The surface this antibody Fv covered was a patch of beta strands, a loop carrying a leucine and an aspartate, and the end of a nearby helix. It belonged to our target, the [ribosomal protein bS18]-alanine N-acetyltransferase of Ferrimonas. Every structure and outcome here was computed, and none was measured in a lab.

The target was: MAVTFVDAAQAPFEALWTIEQGAHAMPWSESLLRSCLSTPYWGEAMQADGVVGFYLFQQVLDEVTLMNICIEPARQGEGLGSVLLQRALSRAVEAGAVQCFLEVRASNLSALALYQKMGFVEDGRRKGYYPTADGREDAVLMSRSLT

The starting design was: VH: DVQLQESGPSLVKPSQTLSLTCSVTGDSVTDDFNSWIRKFPGNRLEYMGYVRRGGRTNYNPSLKSRISITRDTSKNQYYLDLNSVTTEDTATYYCANRGLRYWGQGTLVTVSA VL: DIVLTQSPATLSVTPGNSVSLSCRASQSVDIRVHWYQQKSHESPRLLIKYAKQLESGIPSRFSGSGSGTDFTLSINSVETEDFGMYFCQQGFSLPITFGGGTKLEIK

Predicted starting complex, target first:
Amino acid sequence: MAVTFVDAAQAPFEALWTIEQGAHAMPWSESLLRSCLSTPYWGEAMQADGVVGFYLFQQVLDEVTLMNICIEPARQGEGLGSVLLQRALSRAVEAGAVQCFLEVRASNLSALALYQKMGFVEDGRRKGYYPTADGREDAVLMSRSLT
Amino acid sequence: DVQLQESGPSLVKPSQTLSLTCSVTGDSVTDDFNSWIRKFPGNRLEYMGYVRRGGRTNYNPSLKSRISITRDTSKNQYYLDLNSVTTEDTATYYCANRGLRYWGQGTLVTVSA
Amino acid sequence: DIVLTQSPATLSVTPGNSVSLSCRASQSVDIRVHWYQQKSHESPRLLIKYAKQLESGIPSRFSGSGSGTDFTLSINSVETEDFGMYFCQQGFSLPITFGGGTKLEIK
């Protein structure tokens, strides 16, 4: 795949915002997305004929949390999520991280499978952490060593 | 293998600037989160901040504009400057790196007239 | 700031007995609590990372558990070299914060 990456803070905000609104059933607020584009947050936008996805980390010393990762809906199912995640982990190593954490909806079986394939292990669950349209669902907490 | 050593004055007068040096051996300051932590009388620890790659910093908001953490990669050292000190800044100051895995011995700084 | 509350403040124990030290966070920090030991006139020594991962070189009588807001450091069969201060630290968000400490002393 012929993709390029730019700092998420330098990407057109409206492109990130459009992807956020389309990629998640429960998207972040605009203000939350904006707040994650500066320290201690960082990430990249993936470009393939325009911005097609992004990831955002929060970094505390040598630990990162994958706060958000998404691909625009029209481009999902093309393996771009794996490309983006692999890139994110590589950049986290370059940024001095030795451990990566994430939380994912228990119902998101494809994301769970991807994370396990990429070396993440389950650390625990939080009951009722994520809102749904008619209630709440658990979060699966996962982590991976980057060393 | 990794060693950190704090150096600087043990006595500072109120309203002056407290300046400390951390000398690092066995590891490089270039790519690390070079941190300062202090321990007050009564055993309360406070994370003060770091300087990292590119000279970028993050400071505890409790210290606001009083704190400056800088580095000299050619000397493999980093520094703490704390301005306008009061007696409440009396503490043992530690440098630490590698996600706070390695710590210096600590240096007691007393702020007193 | 995330407040970490350690209890008890002081714990007296006879060597050979087992103890548990508590650390509670004011909000969830997932598993991102680390534990340090500090003996008199020494620097802090990392014991446990990420709630339960024992650092290389730390005796197996130390163990950690917990997630979210409640964390425990356990010492099975306390030895005389274990007396000193114990601090928890959260690595979840900036600013990094420490607990107030538990002093482990001989009974």
């Amino acid at each position: 795949m012929a993709v390029t990456f730019v700092d998420a803070a330098q990407a057109p905000f409206e492109a990130l915002w459009t992807i956020e609104q389309g990629a998640h059933a429960m998207p972040w607020s605009e203000s939350l997305l904006r707040s994650c584009l500066s320290t201690p947050y960082w990430g990249e936008a993936m470009q393939a004929d325009g911005v097609v996805g992004f990831y955002l980390f929060q970094q505390v010393l040598d630990e990162v949390t994958l706060m958000n990762i998404c691909i625009e809906p029209a481009r999902q199912g093309e393996g771009l999520g794996s490309v983006l995640l692999q890139r994110a982990l590589s950049r986290a190593v370059e940024a001095g991280a030795v451990q990566c954490f994430l939380e994912v909806r228990a119902s998101n079986l494809s994301a769970l499978a991807l994370y396990q394939k990429m070396g993440f292990v389950e650390d625990g669950r939080r009951k009722g952490y994520y809102p749904t349209a008619d209630g709440r669902e658990d979060a699966v907490l996962m982590s991976r060593s980057l060393t | 293998d990794v060693q950190l050593q704090e150096s600087g004055p043990s006595l500072v007068k109120p309203s002056q600037t407290l300046s400390l040096t951390c000398s690092v051996t066995g590891d490089s300051v270039t790519d690390d989160f070079n941190s300062w932590i202090r321990k007050f009388p009564g055993n309360r620890l406070e994370y003060m901040g770091y300087v990292r790659r590119g000279g970028r910093t993050n400071y505890n908001p409790s210290l606001k504009s009083r704190i400056s953490i800088t580095r000299d990669t050619s000397k493999n050292q980093y520094y703490l400057d704390l301005n306008s000190v009061t007696t409440e800044d009396t503490a043992t100051y530690y440098c630490a790196n590698r996600g706070l895995r390695y710590w210096g011995q600590g240096t007691l700084v007393t702020v007193s007239a | 700031d995330i407040v970490l509350t350690q209890s008890p403040a002081t714990l007296s124990v006879t060597p050979g007995n087992s103890v548990s030290l508590s650390c509670r966070a004011s909000q969830s920090v997932d598993i991102r609590v680390h534990w340090y030991q500090q003996k008199s006139h020494e620097s802090p020594r990392l014991l446990i990372k990420y709630a339960k991962q024992l650092e290389s070189g730390i005796p197996s009588r130390f163990s950690g558990s917990g997630s979210g807001t409640d964390f425990t450091l356990s010492i099975n069969s306390v030895e005389t070299e274990d007396f000193g201060m114990y601090f928890c630290q959260q690595g979840f968000s900036l600013p990094i914060t420490f607990g107030g400490g538990t002093k482990l002393e001989i009974k």

Residues were numbered sequentially along each chain, and each variant was built on the baseline, the best design so far.

## Variant 1

We began with heavy-chain G99Y and light-chain F92N and S93N. The glycine, in CDR-H3, had grazed target Leu61 and Asp62, while both CDR-L3 residues had brushed target Gln58 and Val60. Introduced into the baseline, these replacements produced a large loss in predicted binding.

The variant could not be placed reliably on the target, so there were no contacts to explain the loss. We kept the starting design.

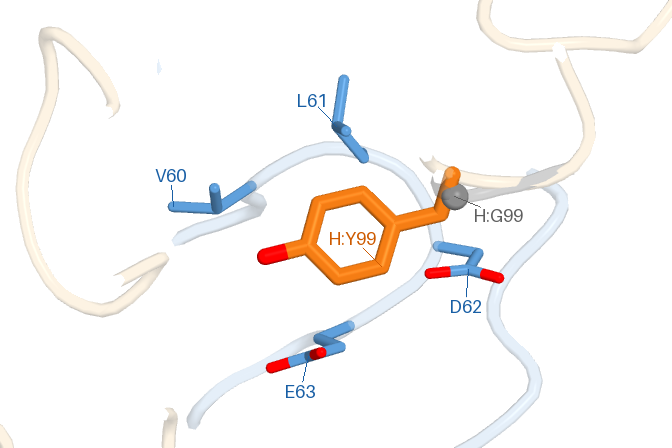
Heavy-chain G99Y is laid onto the earlier pose beside target Val60 to Glu63, with the old side chain gray, the new one orange and the target blue. Here and below, any dashes link polar atoms that lie close in one sampled model; some don't hold up in repeat predictions, and the text doesn't count them.

## Variant 2

Light-chain H34Y replaced a CDR-L1 histidine that had only just reached target Glu63. When we introduced it, what we saw was tighter predicted binding.

The tyrosine formed a hydrogen bond with Glu63, probably because its longer side chain brought a donor within reach of the carboxylate. Although heavy-chain Phe33 lost its contact with target Gln59, this became the baseline.

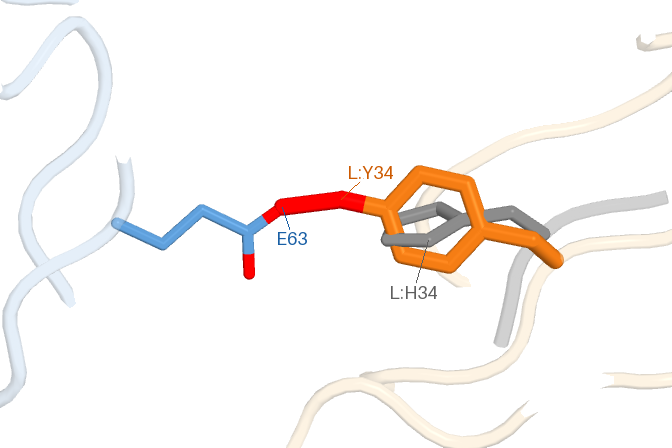
Light-chain H34Y is shown with target Glu63.

## Variant 3

Next came heavy-chain R98K with light-chain Y34L and G91Y. Arg98, in CDR-H3, had grazed target Asp62, Tyr34 had bonded to target Glu63, and Gly91, in CDR-L3, had brushed target Val60 and Glu63. Following these replacements, the binder was predicted to bind more weakly.

Lys98 stayed marginal and Leu34 made no lasting contact, while Tyr91 lay against target Leu61 and Glu63 and hydrogen-bonded to Asp62. Losing the Tyr34 bond may have outweighed those additions, though the effects were not separated. The baseline stood.

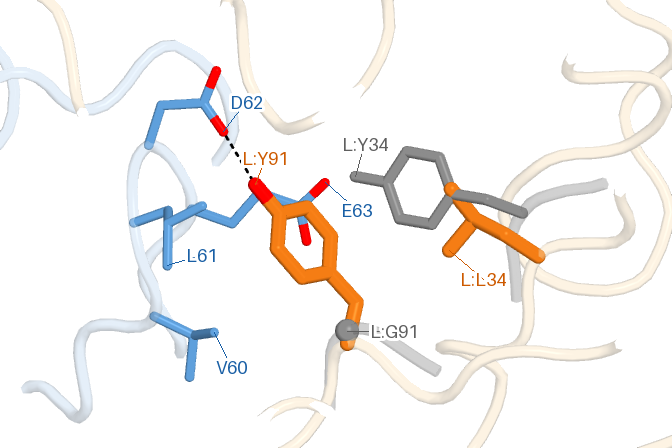
Light-chain G91Y and Y34L are shown with target Val60 to Glu63.

## Variant 4

This variant combined heavy-chain F33L and G99L with light-chain Y50F. Phe33, in CDR-H1, had rested on target Leu61 and Gly96, and Gly99 had skimmed target Leu61 and Asp62. Tyr50, in CDR-L2, had covered target Glu63, Gln99 and Phe101 and hydrogen-bonded to the glutamate. Introduced into the baseline, the trio produced a steep loss in predicted binding.

No dependable binding arrangement emerged, leaving the cause unresolved, and we carried none of the three forward.

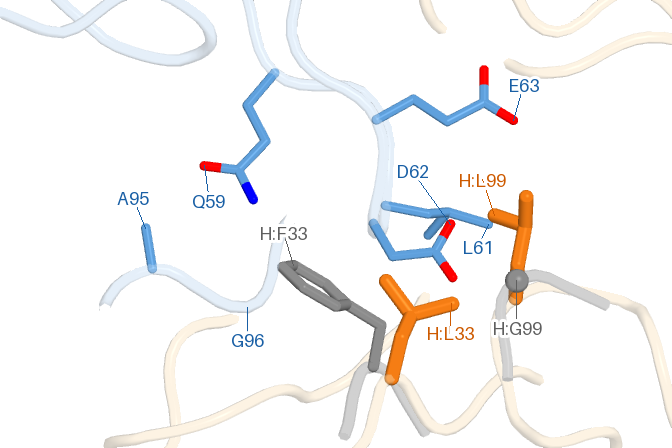
Heavy-chain F33L and G99L are laid onto the earlier pose near target Leu61, Asp62 and Gly96.

## Variant 5

Light-chain R32T replaced a CDR-L1 arginine that had made a salt bridge with target Glu63, hydrogen-bonded to Thr65 and leaned on Phe101. When we introduced it, we saw far looser predicted binding.

Threonine scarcely reached Glu63. Light-chain Lys52 gained a hydrogen bond to the backbone of target Asp123, but light-chain Asp30 left target Leu141. A short, neutral side chain apparently could not supply arginine's charge and reach, so Arg32 stayed.

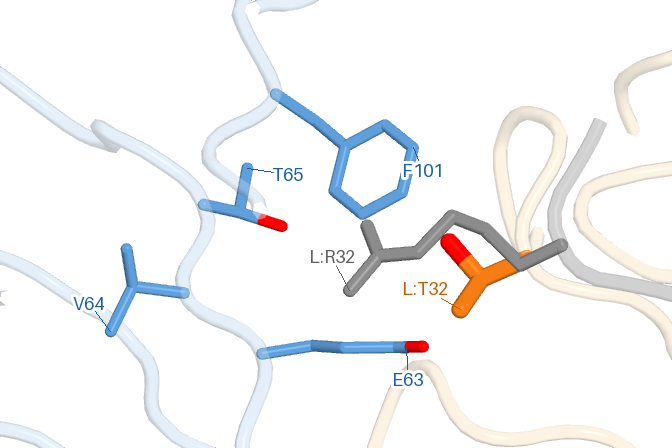
Light-chain R32T is shown with target Glu63, Thr65 and Phe101.

## Variant 6

Light-chain S93Q lengthened a CDR-L3 residue in faint contact with target Gln58 and Val60. Following this replacement, the binder was expected to bind about as strongly as before.

Glutamine touched the same pair just as faintly, suggesting that its amide found no useful partner. We retained the serine.

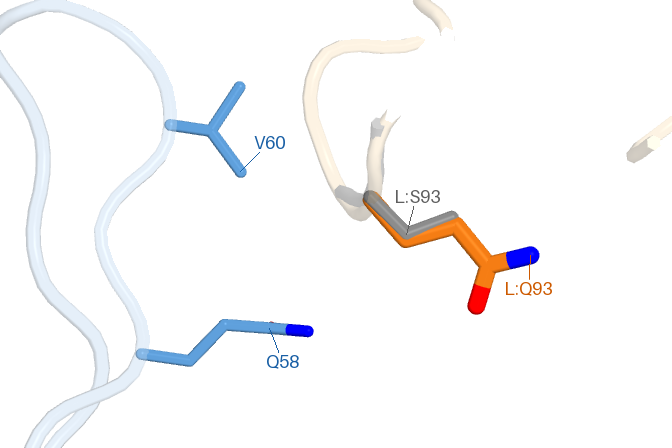
Light-chain S93Q is shown with target Gln58 and Val60.

## Variant 7

Here heavy-chain G55D joined light-chain Y34H and Q53T. Neither Gly55 in CDR-H2 nor Gln53 in CDR-L2 had engaged the target consistently, whereas Tyr34 had bonded to target Glu63. Introduced into the baseline, the set produced a loss in modelled binding.

Asp55 and Thr53 remained unengaged, and His34 hardly met the glutamate. Undoing the tyrosine's hydrogen bond was the likeliest cause, given variant 2, even though light-chain Lys49 gained a salt bridge to Glu63. The baseline was unchanged.

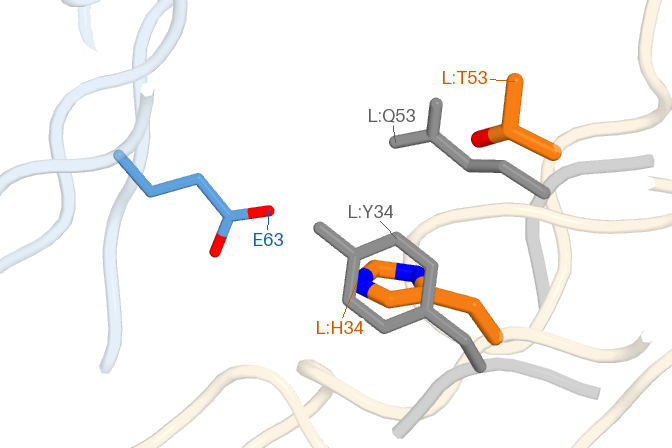
Light-chain Y34H and Q53T are shown with target Glu63.

## Variant 8

Heavy-chain G99Y now came alone, at the glycine that had skimmed target Leu61 and Asp62. When we introduced it, what we saw was much looser predicted binding.

The tyrosine pressed against target Val60 through Glu63, but neighbouring heavy-chain Leu100 lost its hold on Leu61. The ring may have crowded the site, or CDR-H3 may have needed glycine's backbone freedom. Either reading fitted variants 1 and 4, which also enlarged this residue. We kept Gly99.

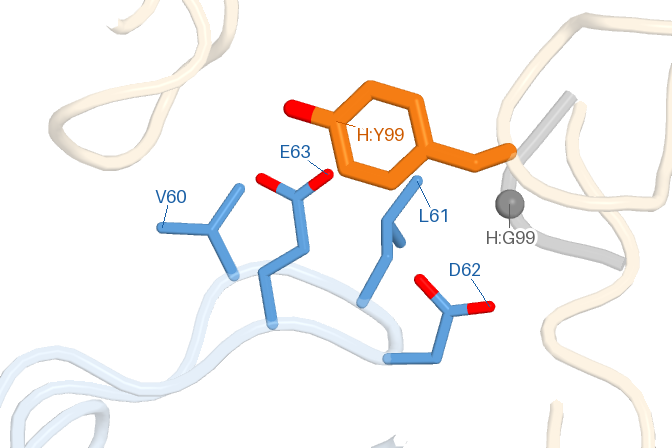
Heavy-chain G99Y is shown with target Val60 to Glu63.

## Variant 9

We then had heavy-chain R53K with light-chain G91S and S93T. Arg53, in CDR-H2, had hydrogen-bonded to the backbone of target Glu94. Gly91 had brushed target Val60 and Glu63, and Ser93 target Gln58 and Val60. Following these replacements, the binder was predicted to bind more strongly.

Ser91 gave Glu63 a hydrogen bond, Thr93 remained peripheral, and Lys53 had no stable contact. Light-chain Tyr50 lost its bond to Glu63, while light-chain Asp30 no longer sat near the like-charged target Glu103. The serine's bond and the eased repulsion plausibly helped, but no replacement was tested alone. All three entered the baseline.

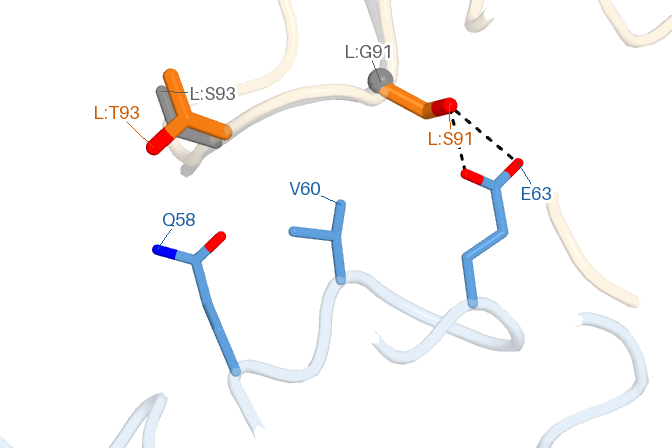
Light-chain G91S and S93T are shown with target Gln58, Val60 and Glu63.

## Variant 10

Light-chain Y34S removed the tyrosine that by now both bonded to and leaned on target Glu63. Introduced into the baseline, it produced essentially no net change in predicted binding.

Serine did not hold on to the target, but light-chain Lys49 formed a salt bridge with Glu63. That bridge had not rescued variant 7, so perhaps Ser91, now present, made the tyrosine more dispensable. Tyr34 stayed.

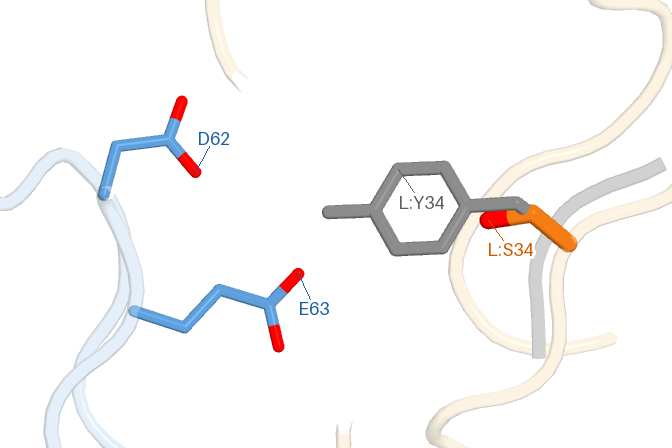
Light-chain Y34S is shown with target Asp62 and Glu63.

## Variant 11

Heavy-chain S35T added a methyl group to a CDR-H1 serine at the fringe of target Leu61. When we introduced it, predicted binding held roughly steady.

Threonine remained at that fringe, apparently burying little more of the leucine, and was not carried forward.

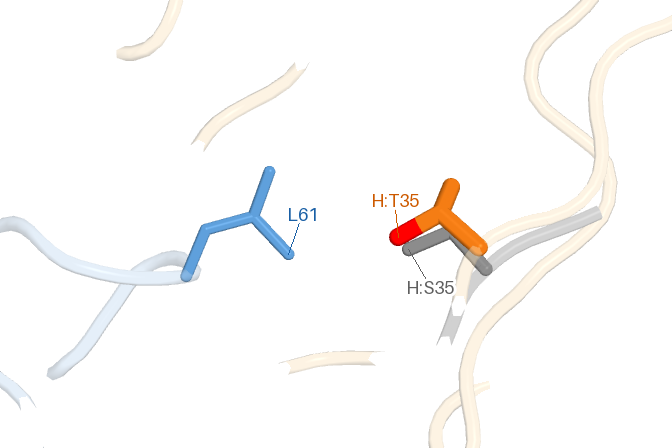
Heavy-chain S35T is shown with target Leu61.

## Variant 12

Light-chain L94W enlarged a CDR-L3 leucine that had rested on target Pro40 and Val60. Following this replacement, the binder was predicted to bind about as strongly as before.

Tryptophan covered the same pair, so extra bulk seemed to offer little. Heavy-chain Phe33 gained contacts with target Asp62 and Gly96, and light-chain Thr93 hydrogen-bonded to target Gln58, without evident benefit. The baseline stood.

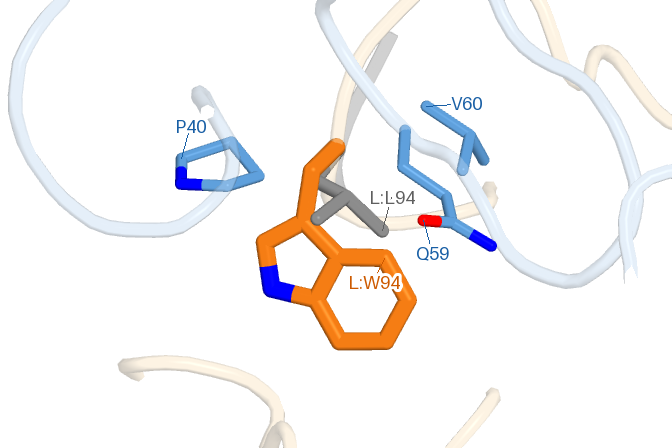
Light-chain L94W is shown with target Pro40, Gln59 and Val60.

## Variant 13

Light-chain Y50T removed the ring lying across target Glu63, Gln99 and Phe101. Introduced into the baseline, it produced a loss in computed binding.

Threonine reached only Phe101. Elsewhere in the light chain, Tyr34 stopped leaning on Glu63 and Asp30 approached the like-charged target Glu103, although Thr93 bonded to target Gln58. The small side chain probably covered too little surface, and we kept tyrosine.

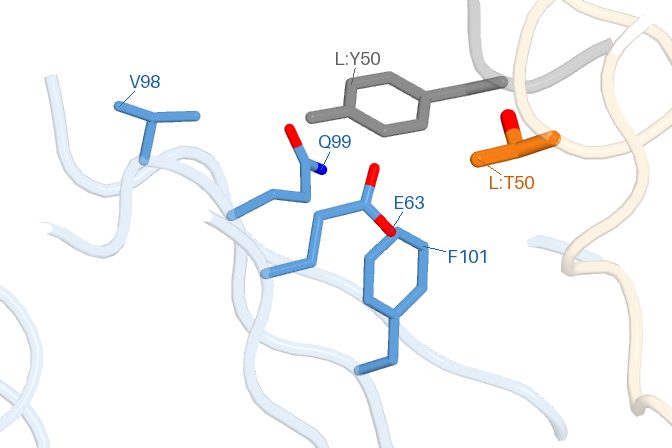
Light-chain Y50T is shown with target Glu63, Gln99 and Phe101.

## Variant 14

Light-chain L94N put an amide where leucine had met target Pro40 and Val60. When we introduced it, what we saw was tighter predicted binding.

Asparagine gave up Pro40, kept Val60 and hydrogen-bonded to the backbone of target Gln59. Heavy-chain Phe33 and light-chain Thr93 gained the same contacts as in variant 12, where they had brought no improvement, so the backbone bond was the likelier explanation. This became the baseline.

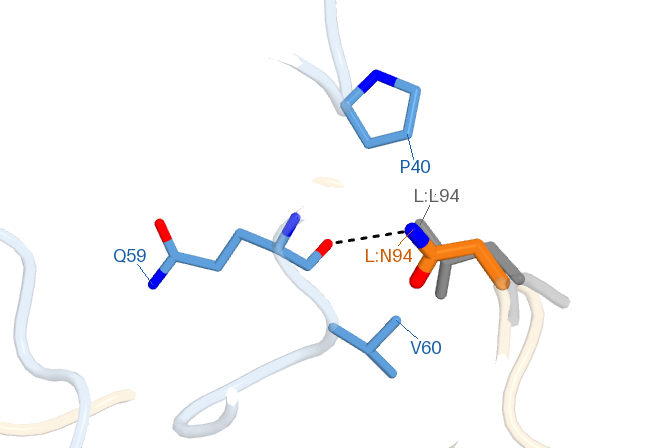
Light-chain L94N is shown with target Pro40, Gln59 and Val60.

## Variant 15

Light-chain Y50L returned to the tyrosine over target Glu63, Gln99 and Phe101. Following this replacement, the binder was expected to bind about as strongly as before.

Leucine lost Glu63 but, unlike threonine, held both Gln99 and Phe101. Spanning that pair seemed to matter more than aromaticity. The baseline kept its tyrosine.

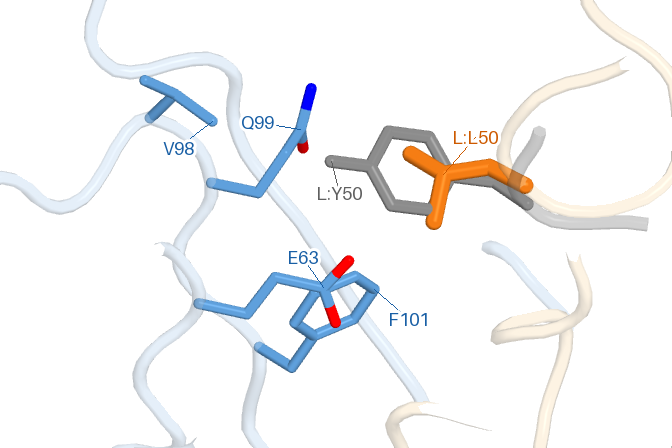
Light-chain Y50L is shown with target Glu63, Gln99 and Phe101.

## The resulting design

Variant 14 was the best overall, with far better predicted binding than the start and a confidently modelled interface. It carried heavy-chain R53K and light-chain H34Y, G91S, S93T and L94N.

Its sequence was: VH: DVQLQESGPSLVKPSQTLSLTCSVTGDSVTDDFNSWIRKFPGNRLEYMGYVRKGGRTNYNPSLKSRISITRDTSKNQYYLDLNSVTTEDTATYYCANRGLRYWGQGTLVTVSA VL: DIVLTQSPATLSVTPGNSVSLSCRASQSVDIRVYWYQQKSHESPRLLIKYAKQLESGIPSRFSGSGSGTDFTLSINSVETEDFGMYFCQQSFTNPITFGGGTKLEIK

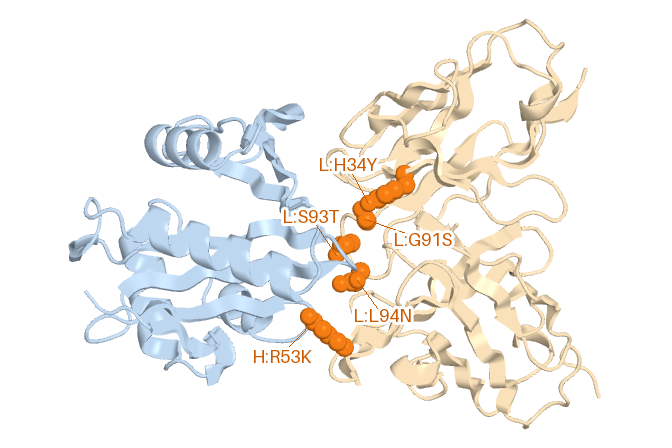
The final complex shows the target in pale blue and the binder in pale orange, with side chains changed from the start as orange spheres.

So what did this target want? The predictions favored meeting target Glu63 with a long, positive side chain, light-chain Arg32, supported by hydrogen-bond donors at light-chain 34 and 91 that may have been partly redundant. Target Leu61 sat among hydrophobic and aromatic side chains: heavy-chain Phe33, Tyr50 and Leu100, and light-chain Ile96. The predictions also favored tyrosine or leucine at light-chain 50, spanning target Gln99 and Phe101, and asparagine at light-chain 94, bonding to the backbone of target Gln59.

They disfavored shortening light-chain 32 or 50 to threonine, and putting bulk in place of heavy-chain Gly99, where even a residue that touched more of the target came with much weaker predicted binding.